User: The target is dihydroneopterin aldolase from Sutterellaceae.

Target sequence: MPWYTDSTLKNCRHIILKDIQKNMMIGAYEHEKLAPQPVVINVELFVQTSREEDCLENAYNYDEVIKAIDTVLGGGHIQLQETLVESIAQQLLENPLVQAVLVRSEKTNAYEQVKSAGVEIFKVRHDR

Starting nanobody, numbered sequentially like the target: EVQLVESGGGLVQAGGSLRLSCVASGITLKNYAHAWYRQPPGNERDWVATIDRKGTYYADSVKGRFTVSRDNAKNTLYLQMNSLEPEDTATYYCWDQVPDIWGQGTLVTVSS

Predicted complex (target, then binder):
Amino acid sequence: MPWYTDSTLKNCRHIILKDIQKNMMIGAYEHEKLAPQPVVINVELFVQTSREEDCLENAYNYDEVIKAIDTVLGGGHIQLQETLVESIAQQLLENPLVQAVLVRSEKTNAYEQVKSAGVEIFKVRHDR
Amino acid sequence: EVQLVESGGGLVQAGGSLRLSCVASGITLKNYAHAWYRQPPGNERDWVATIDRKGTYYADSVKGRFTVSRDNAKNTLYLQMNSLEPEDTATYYCWDQVPDIWGQGTLVTVSS
Repeated sequence: MPWYTDSTLKNCRHIILKDIQKNMMIGAYEHEKLAPQPVVINVELFVQTSREEDCLENAYNYDEVIKAIDTVLGGGHIQLQETLVESIAQQLLENPLVQAVLVRSEKTNAYEQVKSAGVEIFKVRHDR
Repeated sequence: EVQLVESGGGLVQAGGSLRLSCVASGITLKNYAHAWYRQPPGNERDWVATIDRKGTYYADSVKGRFTVSRDNAKNTLYLQMNSLEPEDTATYYCWDQVPDIWGQGTLVTVSS
């Protein structure tokens, strides 16, 4: 469903970081516990804005996406791509201006005949 | 600036040994996965060894001959290479998981 039809999201700024390439320790199989593998991450954010000024201090810093990924990877070996995307989403939602996130993770070397295998989630902030 | 710099490569006779070093600056090596890779002439980069919190791991082709280790005080990753074979001839690269960067490489040539 298009985000621009959602009453909460239609007034958010939509930020896209496409094809973030990472090598990481991920996977539940024994061979995956030995060596890093390539993973492609895609992130989309829906950020609430309160003012429109042309200055860096008012803009969402999308370096925060790279930092969130690095924080999750710094926690050690991750077994499931589901855990990876959930953890990244949780990190990004810690910023209260972030109203929703889409996070996708794809292993690009898991199967010879498959270009990629992965998981995608969409999380909406749940306020009290 | 964040950098990984490899050293210790060179020419060695088959059966010999070398120790490679990878010095990190701008980052701390502890707590993250680190690895050695190698690129034989005209070939793709191949995984050699990994060190992480749980232990060390090796490609079958180097198991028993190579040892990866880490000195946190010197912020340095090592690869001890013993019983070298001509097939070990390659440019060796170190890798760090966070922030996912590579060194520029050090050349190892093993003569028969």

All structures and effects on binding here come from computation, not experiment.

In the first trial, the binder gets Y32->W and D52->W. What happens to binding?

Expert: Predicted binding decreases. In CDR1, W32 rests against target G74 as the tyrosine does. In CDR2, D52 only grazes target M25, while W52 lies against target H77. Binder R53 also loses its hydrogen bond to the target's G75 backbone, so the added bulk may disturb its surroundings. The starting design remains the template, the design that each trial builds on.

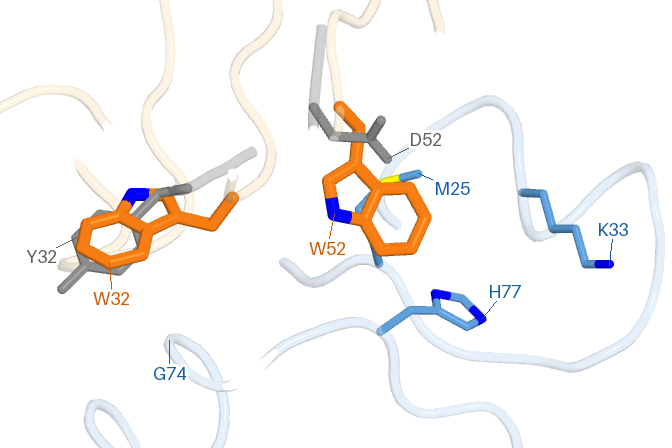
Y32->W and D52->W near target M25, K33, G74 and H77, with old side chains gray, new ones orange and target residues blue. These views use one predicted model apiece and draw its polar contacts as dashes; the text follows the consensus of the predictions, so the two can differ.

User: Should I expect Q97->I to leave binding intact, or alter it?

Expert: Expect it to alter binding, much for the worse. Q97, in CDR3, touches target M24 and M25 and hydrogen-bonds to the backbone of M25 and L73. With isoleucine, the binder cannot be placed reliably. A hydrocarbon side chain cannot make hydrogen bonds, which probably removes a link between a target loop and helix.

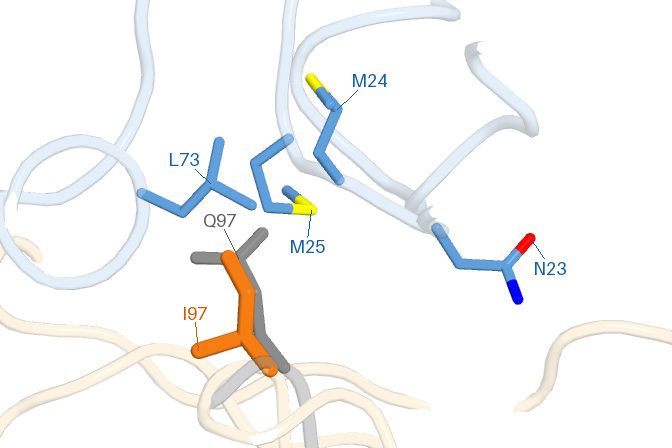
Q97->I beside target N23, M24, M25 and L73.

User: For D52->R with R53->L, which way does binding move?

Expert: Neither way, as predicted binding is about the same. In CDR2, R52 replaces a faint contact with target M25 by a hydrogen bond to the K33 backbone, while L53 gives up the arginine's bonds to the target backbone at G74 and G75. Binder Y32 picks up target G76, and binder T50 loses target M25. Gains and losses may cancel, and neither change is kept.

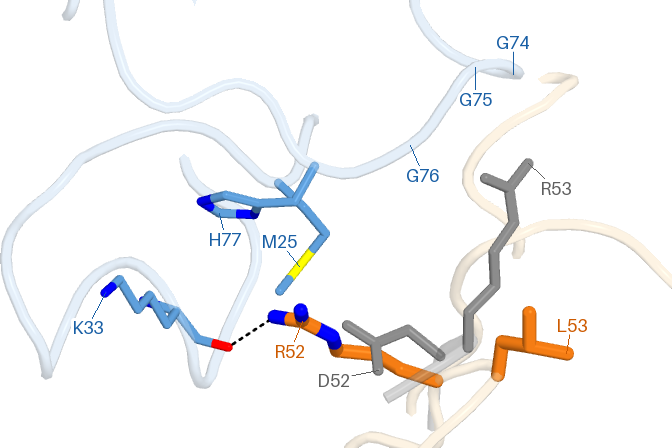
D52->R and R53->L with target M25, K33 and G74 through H77.

User: Is W95->L with V98->Q an upgrade over the template?

Expert: No, it's a large predicted downgrade. In the template's CDR3, W95 lies against target N23 and P36, and V98 against D70 and L73 on a target helix. The variant has no dependable bound arrangement. Shrinking the broad ring or making the valine site polar could each spoil the fit, and this trial cannot separate them.

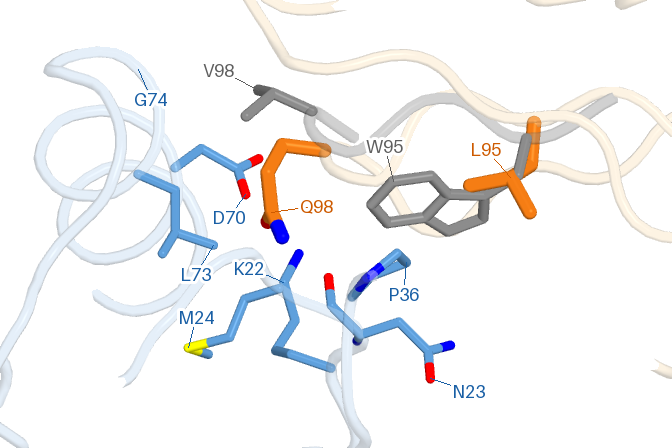
W95->L and V98->Q overlaid on the template's pose, near target N23, P36, D70 and L73.

User: Suppose I introduce Y57->R. What happens to binding?

Expert: Predicted binding increases. Y57, in CDR2, leans on target L34. Arginine keeps that contact and adds a hydrogen bond to the backbone of target K33. Its long stem can lie along a leucine while its tip donates to a carbonyl, which plausibly explains the gain. This variant becomes the template.

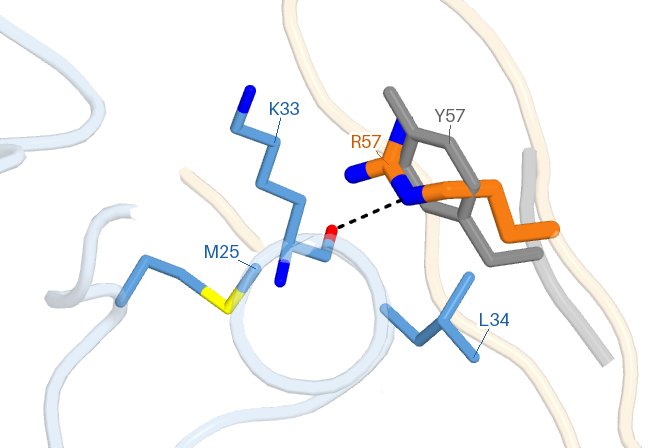
Y57->R beside target M25, K33 and L34.

User: Would V98->R leave binding intact, or shift it?

Expert: It shifts predicted binding sharply for the worse. Valine fits against target D70 and L73, and with arginine no trustworthy complex emerges. A salt bridge to D70 might seem within reach, but the likelier reading is that this spot on the helix suits a compact, nonpolar group.

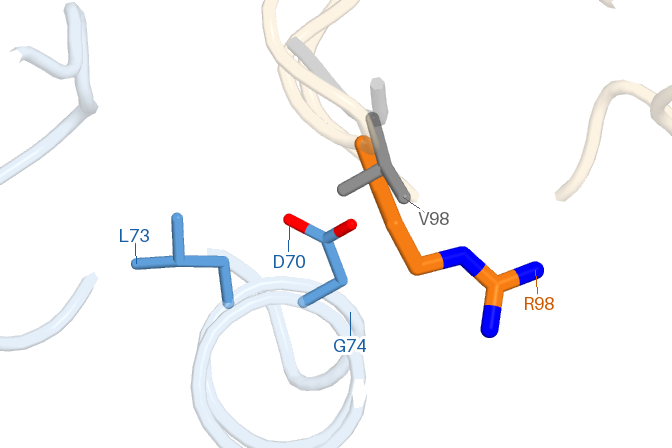
V98->R beside target D70, L73 and G74.

User: In which direction, if any, do R53->N and D100->E take binding?

Expert: Upward: modelled binding improves. N53 has no lasting contact, so the arginine's bonds to the backbone of target G74 and G75 disappear. In CDR3, E100 does what aspartate does, touching target K22 and N23 and hydrogen-bonding to both the backbone and side chain of N23. Binder Y37 loses target P36.

These contacts don't explain the gain. Glutamate's extra carbon may reach the target strand more comfortably, but neither change is tested alone. Both enter the template.

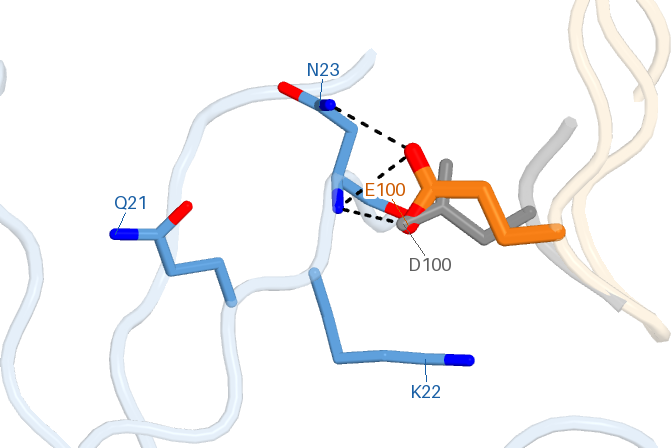
D100->E beside target Q21, K22 and N23.

User: Does Y32->L with E100->L improve on the template?

Expert: No, it's a steep downgrade in the prediction. In the template, Y32 touches target G74 and E100 bonds to target N23, but the variant's placement is too uncertain to describe. Leucine lacks glutamate's hydrogen-bonding group and its negative charge beside target K22. That is a plausible cost, though L32 may contribute.

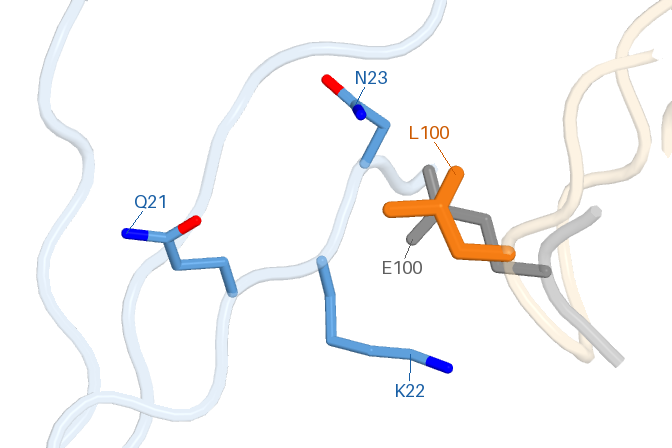
E100->L overlaid on the template's pose, with target Q21, K22 and N23.

User: What happens to binding with T50->F and R57->N?

Expert: Predicted binding falls a long way. T50, in CDR2, touches target M25 and hydrogen-bonds to the L34 backbone. F50 touches target M25 and P36 but loses that bond. N57 stays against target L34 and bonds to its backbone instead of K33's, while the binder's framework W47 loses L34. The larger ring and shorter amide may together unsettle the fit around this leucine.

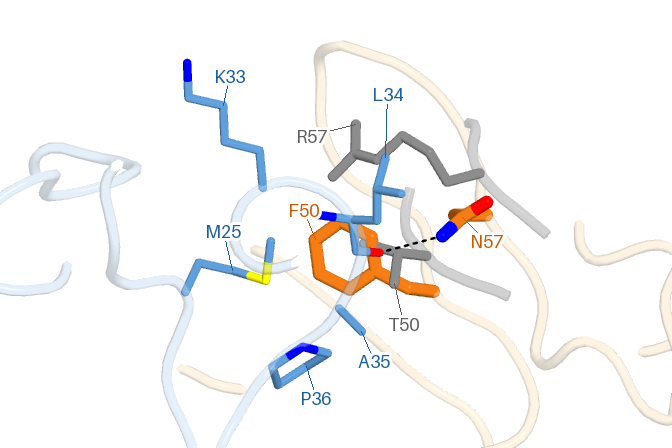
T50->F and R57->N with target M25 and K33 through P36.

User: Should binding hold steady or move with Y32->R and Q97->R?

Expert: It is expected to move, and much for the worse. The template's Y32 meets target G74, while Q97 sits against target M24 and bonds to the M25 and L73 backbones. The variant finds no convincing placement. Arginine can donate hydrogen bonds but may be too long to stand in for Q97, and the effect of R32 cannot be separated out.

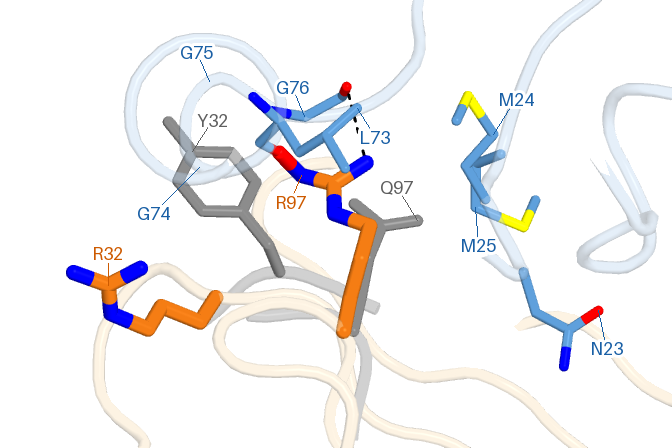
Y32->R and Q97->R near target M24, M25, L73 and G74.

User: For R57->Y with E100->D, what is the direction of any effect?

Expert: Downward: computed binding deteriorates greatly. Both changes restore starting residues. Y57 keeps target L34 but loses the K33 backbone bond. D100 still touches target K22 and N23 and bonds to the N23 backbone, but no longer to its side chain. Binder Y37 regains target P36, which apparently does not make up for the missing bonds.

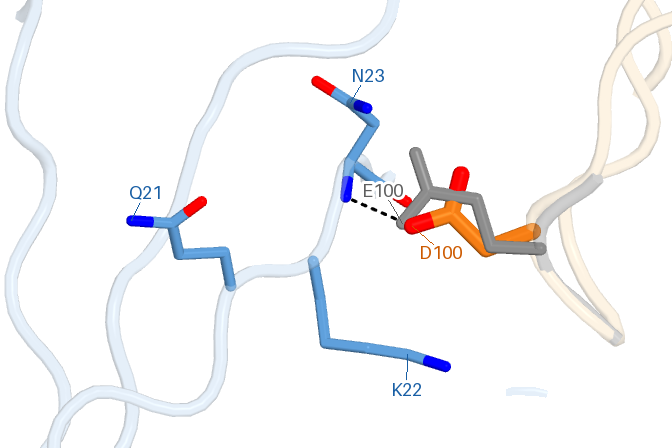
E100->D beside target Q21, K22 and N23.

User: Is V98->T with E100->D an upgrade?

Expert: No, a major downgrade is predicted. Threonine is about valine's size, yet T98 holds only target D70 and lets go of L73. D100 again lacks the bond to the side chain of target N23, and binder Y37 again meets target P36. A hydroxyl is a poorer partner for leucine than a methyl, so both changes may cost something.

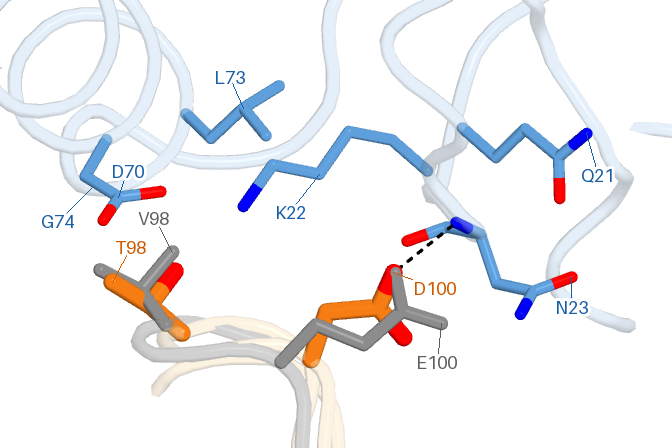
V98->T and E100->D with target K22, N23, D70 and L73.

User: If I introduce Y32->V and E100->S, what happens?

Expert: Modelled binding decreases. V32 preserves the contact with target G74. S100 retains target K22 and the N23 backbone bond, but loses glutamate's packing and side-chain bond with N23. Binder Y37 and W95 gain target P36 and M24, respectively. Serine may be too short to engage N23 fully, although V32 could share the blame.

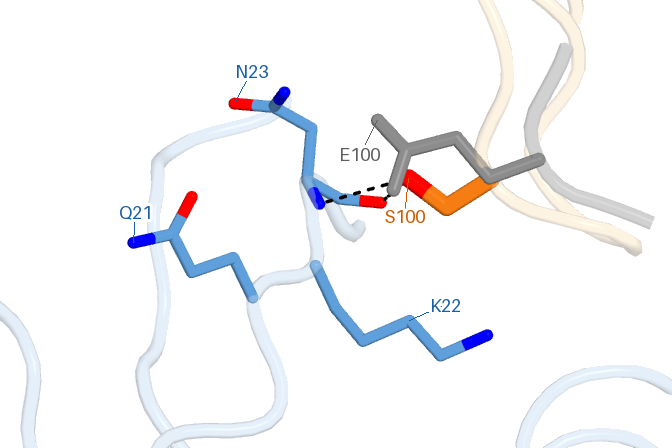
E100->S beside target Q21, K22 and N23.

User: Should I expect W95->Q with E100->L to preserve binding, or alter it?

Expert: Expect it to alter binding, far for the worse. Binder W95 and E100 both contact target N23 in the template, with W95 also covering target P36. No reliable bound structure results for the variant. Removing the aromatic surface and the carboxylate together probably leaves little to hold that target strand.

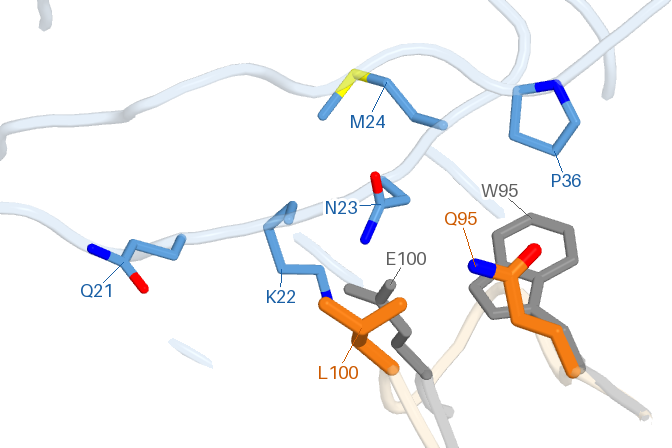
W95->Q and E100->L overlaid on the template's pose, near target K22, N23, M24 and P36.

User: Which way, if either, does P99->T move binding?

Expert: Downward, by a large predicted margin. P99 only brushes target D70, yet with threonine the binder's position becomes uncertain. Direct contacts don't account for this. Proline restricts the backbone, so it may shape CDR3 to present its neighbors V98 and E100.

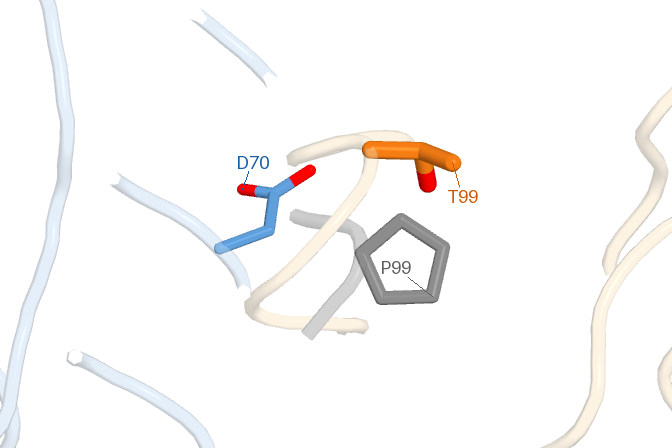
P99->T beside target D70.

User: Is K30->S with Y32->T an upgrade over the template?

Expert: Yes, it's a predicted upgrade. Both sit in CDR1. Neither lysine nor serine at position 30 has a persistent target contact, and T32 rests on target G74 as tyrosine does. The contacts leave the gain unexplained. Smaller side chains might let the loop settle better, but neither change can be credited alone. Both join the template.

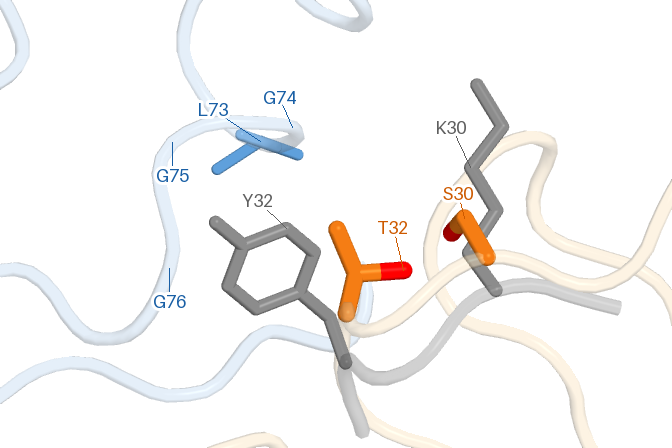
K30->S and Y32->T with target L73 through G76.

User: What happens to binding if T50->Q and V98->E go in?

Expert: Computed binding drops steeply. In the template, T50 touches target M25 and bonds to the L34 backbone, while V98 meets target D70 and L73. The variant cannot be positioned with confidence. E98 would bring a negative charge near target D70, suggesting repulsion, and glutamine may be too long for threonine's place.

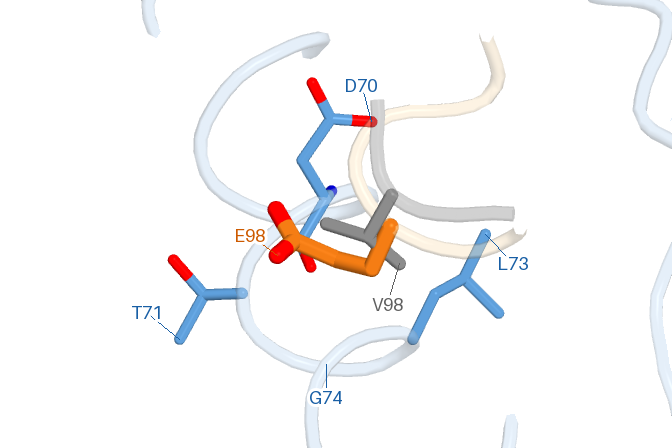
V98->E beside target D70, T71, L73 and G74.

User: Do A33->G and Q97->W leave binding intact, or shift it?

Expert: They shift predicted binding heavily for the worse. In CDR1, G33 loses alanine's contact with target M25. W97 lies against target M25, G76 and H77 but lacks glutamine's bonds to the M25 and L73 backbones. Binder T50 also loses target M25, though binder R57 gains a bond to the target's L34 backbone. The new contacts seem a poor exchange for the old fit.

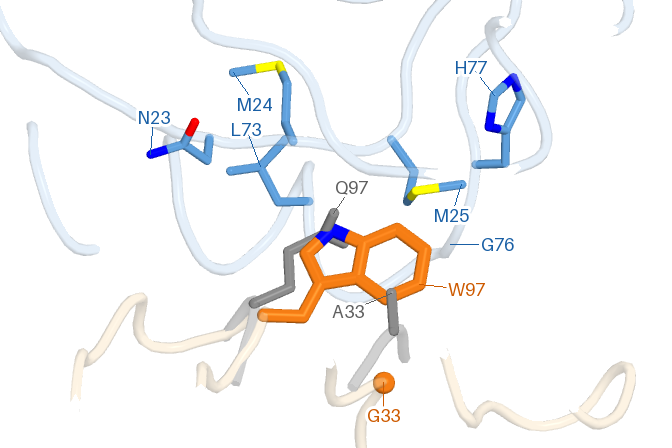
A33->G and Q97->W near target M24, M25, L73, G76 and H77.

User: For T32->F with V98->L, what is the direction of any effect?

Expert: Downward: modelled binding deteriorates greatly. F32 keeps threonine's contact with target G74. L98 touches target D70 but, unlike valine, not L73, and binder Q97 loses its bond to the L73 backbone. Leucine is also nonpolar, so shape may matter here as well as chemistry, though F32 could play a part. Neither change is kept.

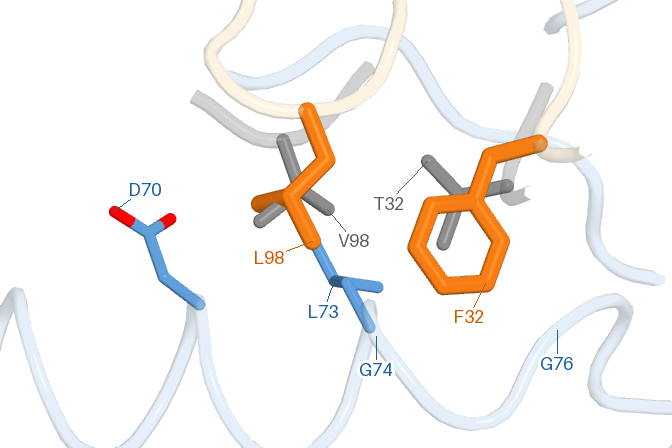
T32->F and V98->L with target D70, L73, G74 and G76.

User: Which design is best overall, and what does this target want from a binder?

Expert: The best carries K30->S, Y32->T, R53->N, Y57->R and D100->E. It is predicted to bind far better than the starting design, and its interface is modelled with confidence.

Its sequence is: EVQLVESGGGLVQAGGSLRLSCVASGITLSNTAHAWYRQPPGNERDWVATIDNKGTRYADSVKGRFTVSRDNAKNTLYLQMNSLEPEDTATYYCWDQVPEIWGQGTLVTVSS

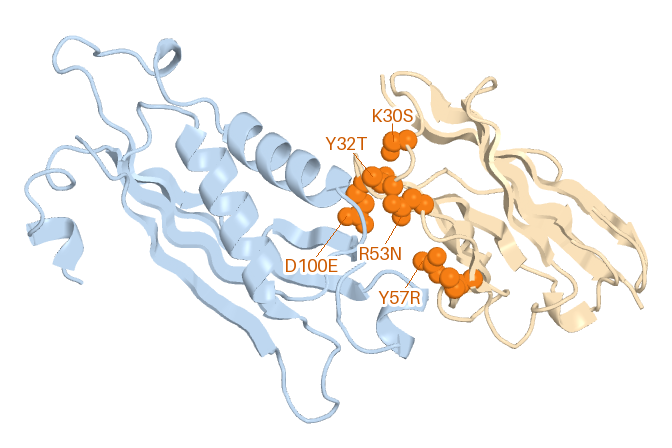
The whole final complex, with the target pale blue, the binder pale orange and side chains that differ from the start as orange spheres.

The predictions favor a binder that hydrogen-bonds to the target's exposed backbone and fits closely around it. In CDR3, they favor glutamine at 97 to bridge target M25 and L73, compact nonpolar valine at 98 against target D70 and L73, and proline at 99, probably for loop shape. A lone substitution at each is very costly in the predictions. Paired changes also point to a broad aromatic at 95, over target N23 and P36, and glutamate at 100, beside target K22 and N23.

Around target M25, K33 and L34, the clearest preference is arginine at binder position 57, which combines packing with a backbone bond. The binder's small A33 and T50 and its framework W47 complete that patch. Threonine suffices at binder position 32, and positions 30 and 53 need no direct contact.

The predictions argue against replacing binder Q97 with a hydrophobic or bulky residue, making V98 larger or polar, or removing P99. More tentatively, they disfavor bulk at 50, a smaller residue at 95 and leucine at 100.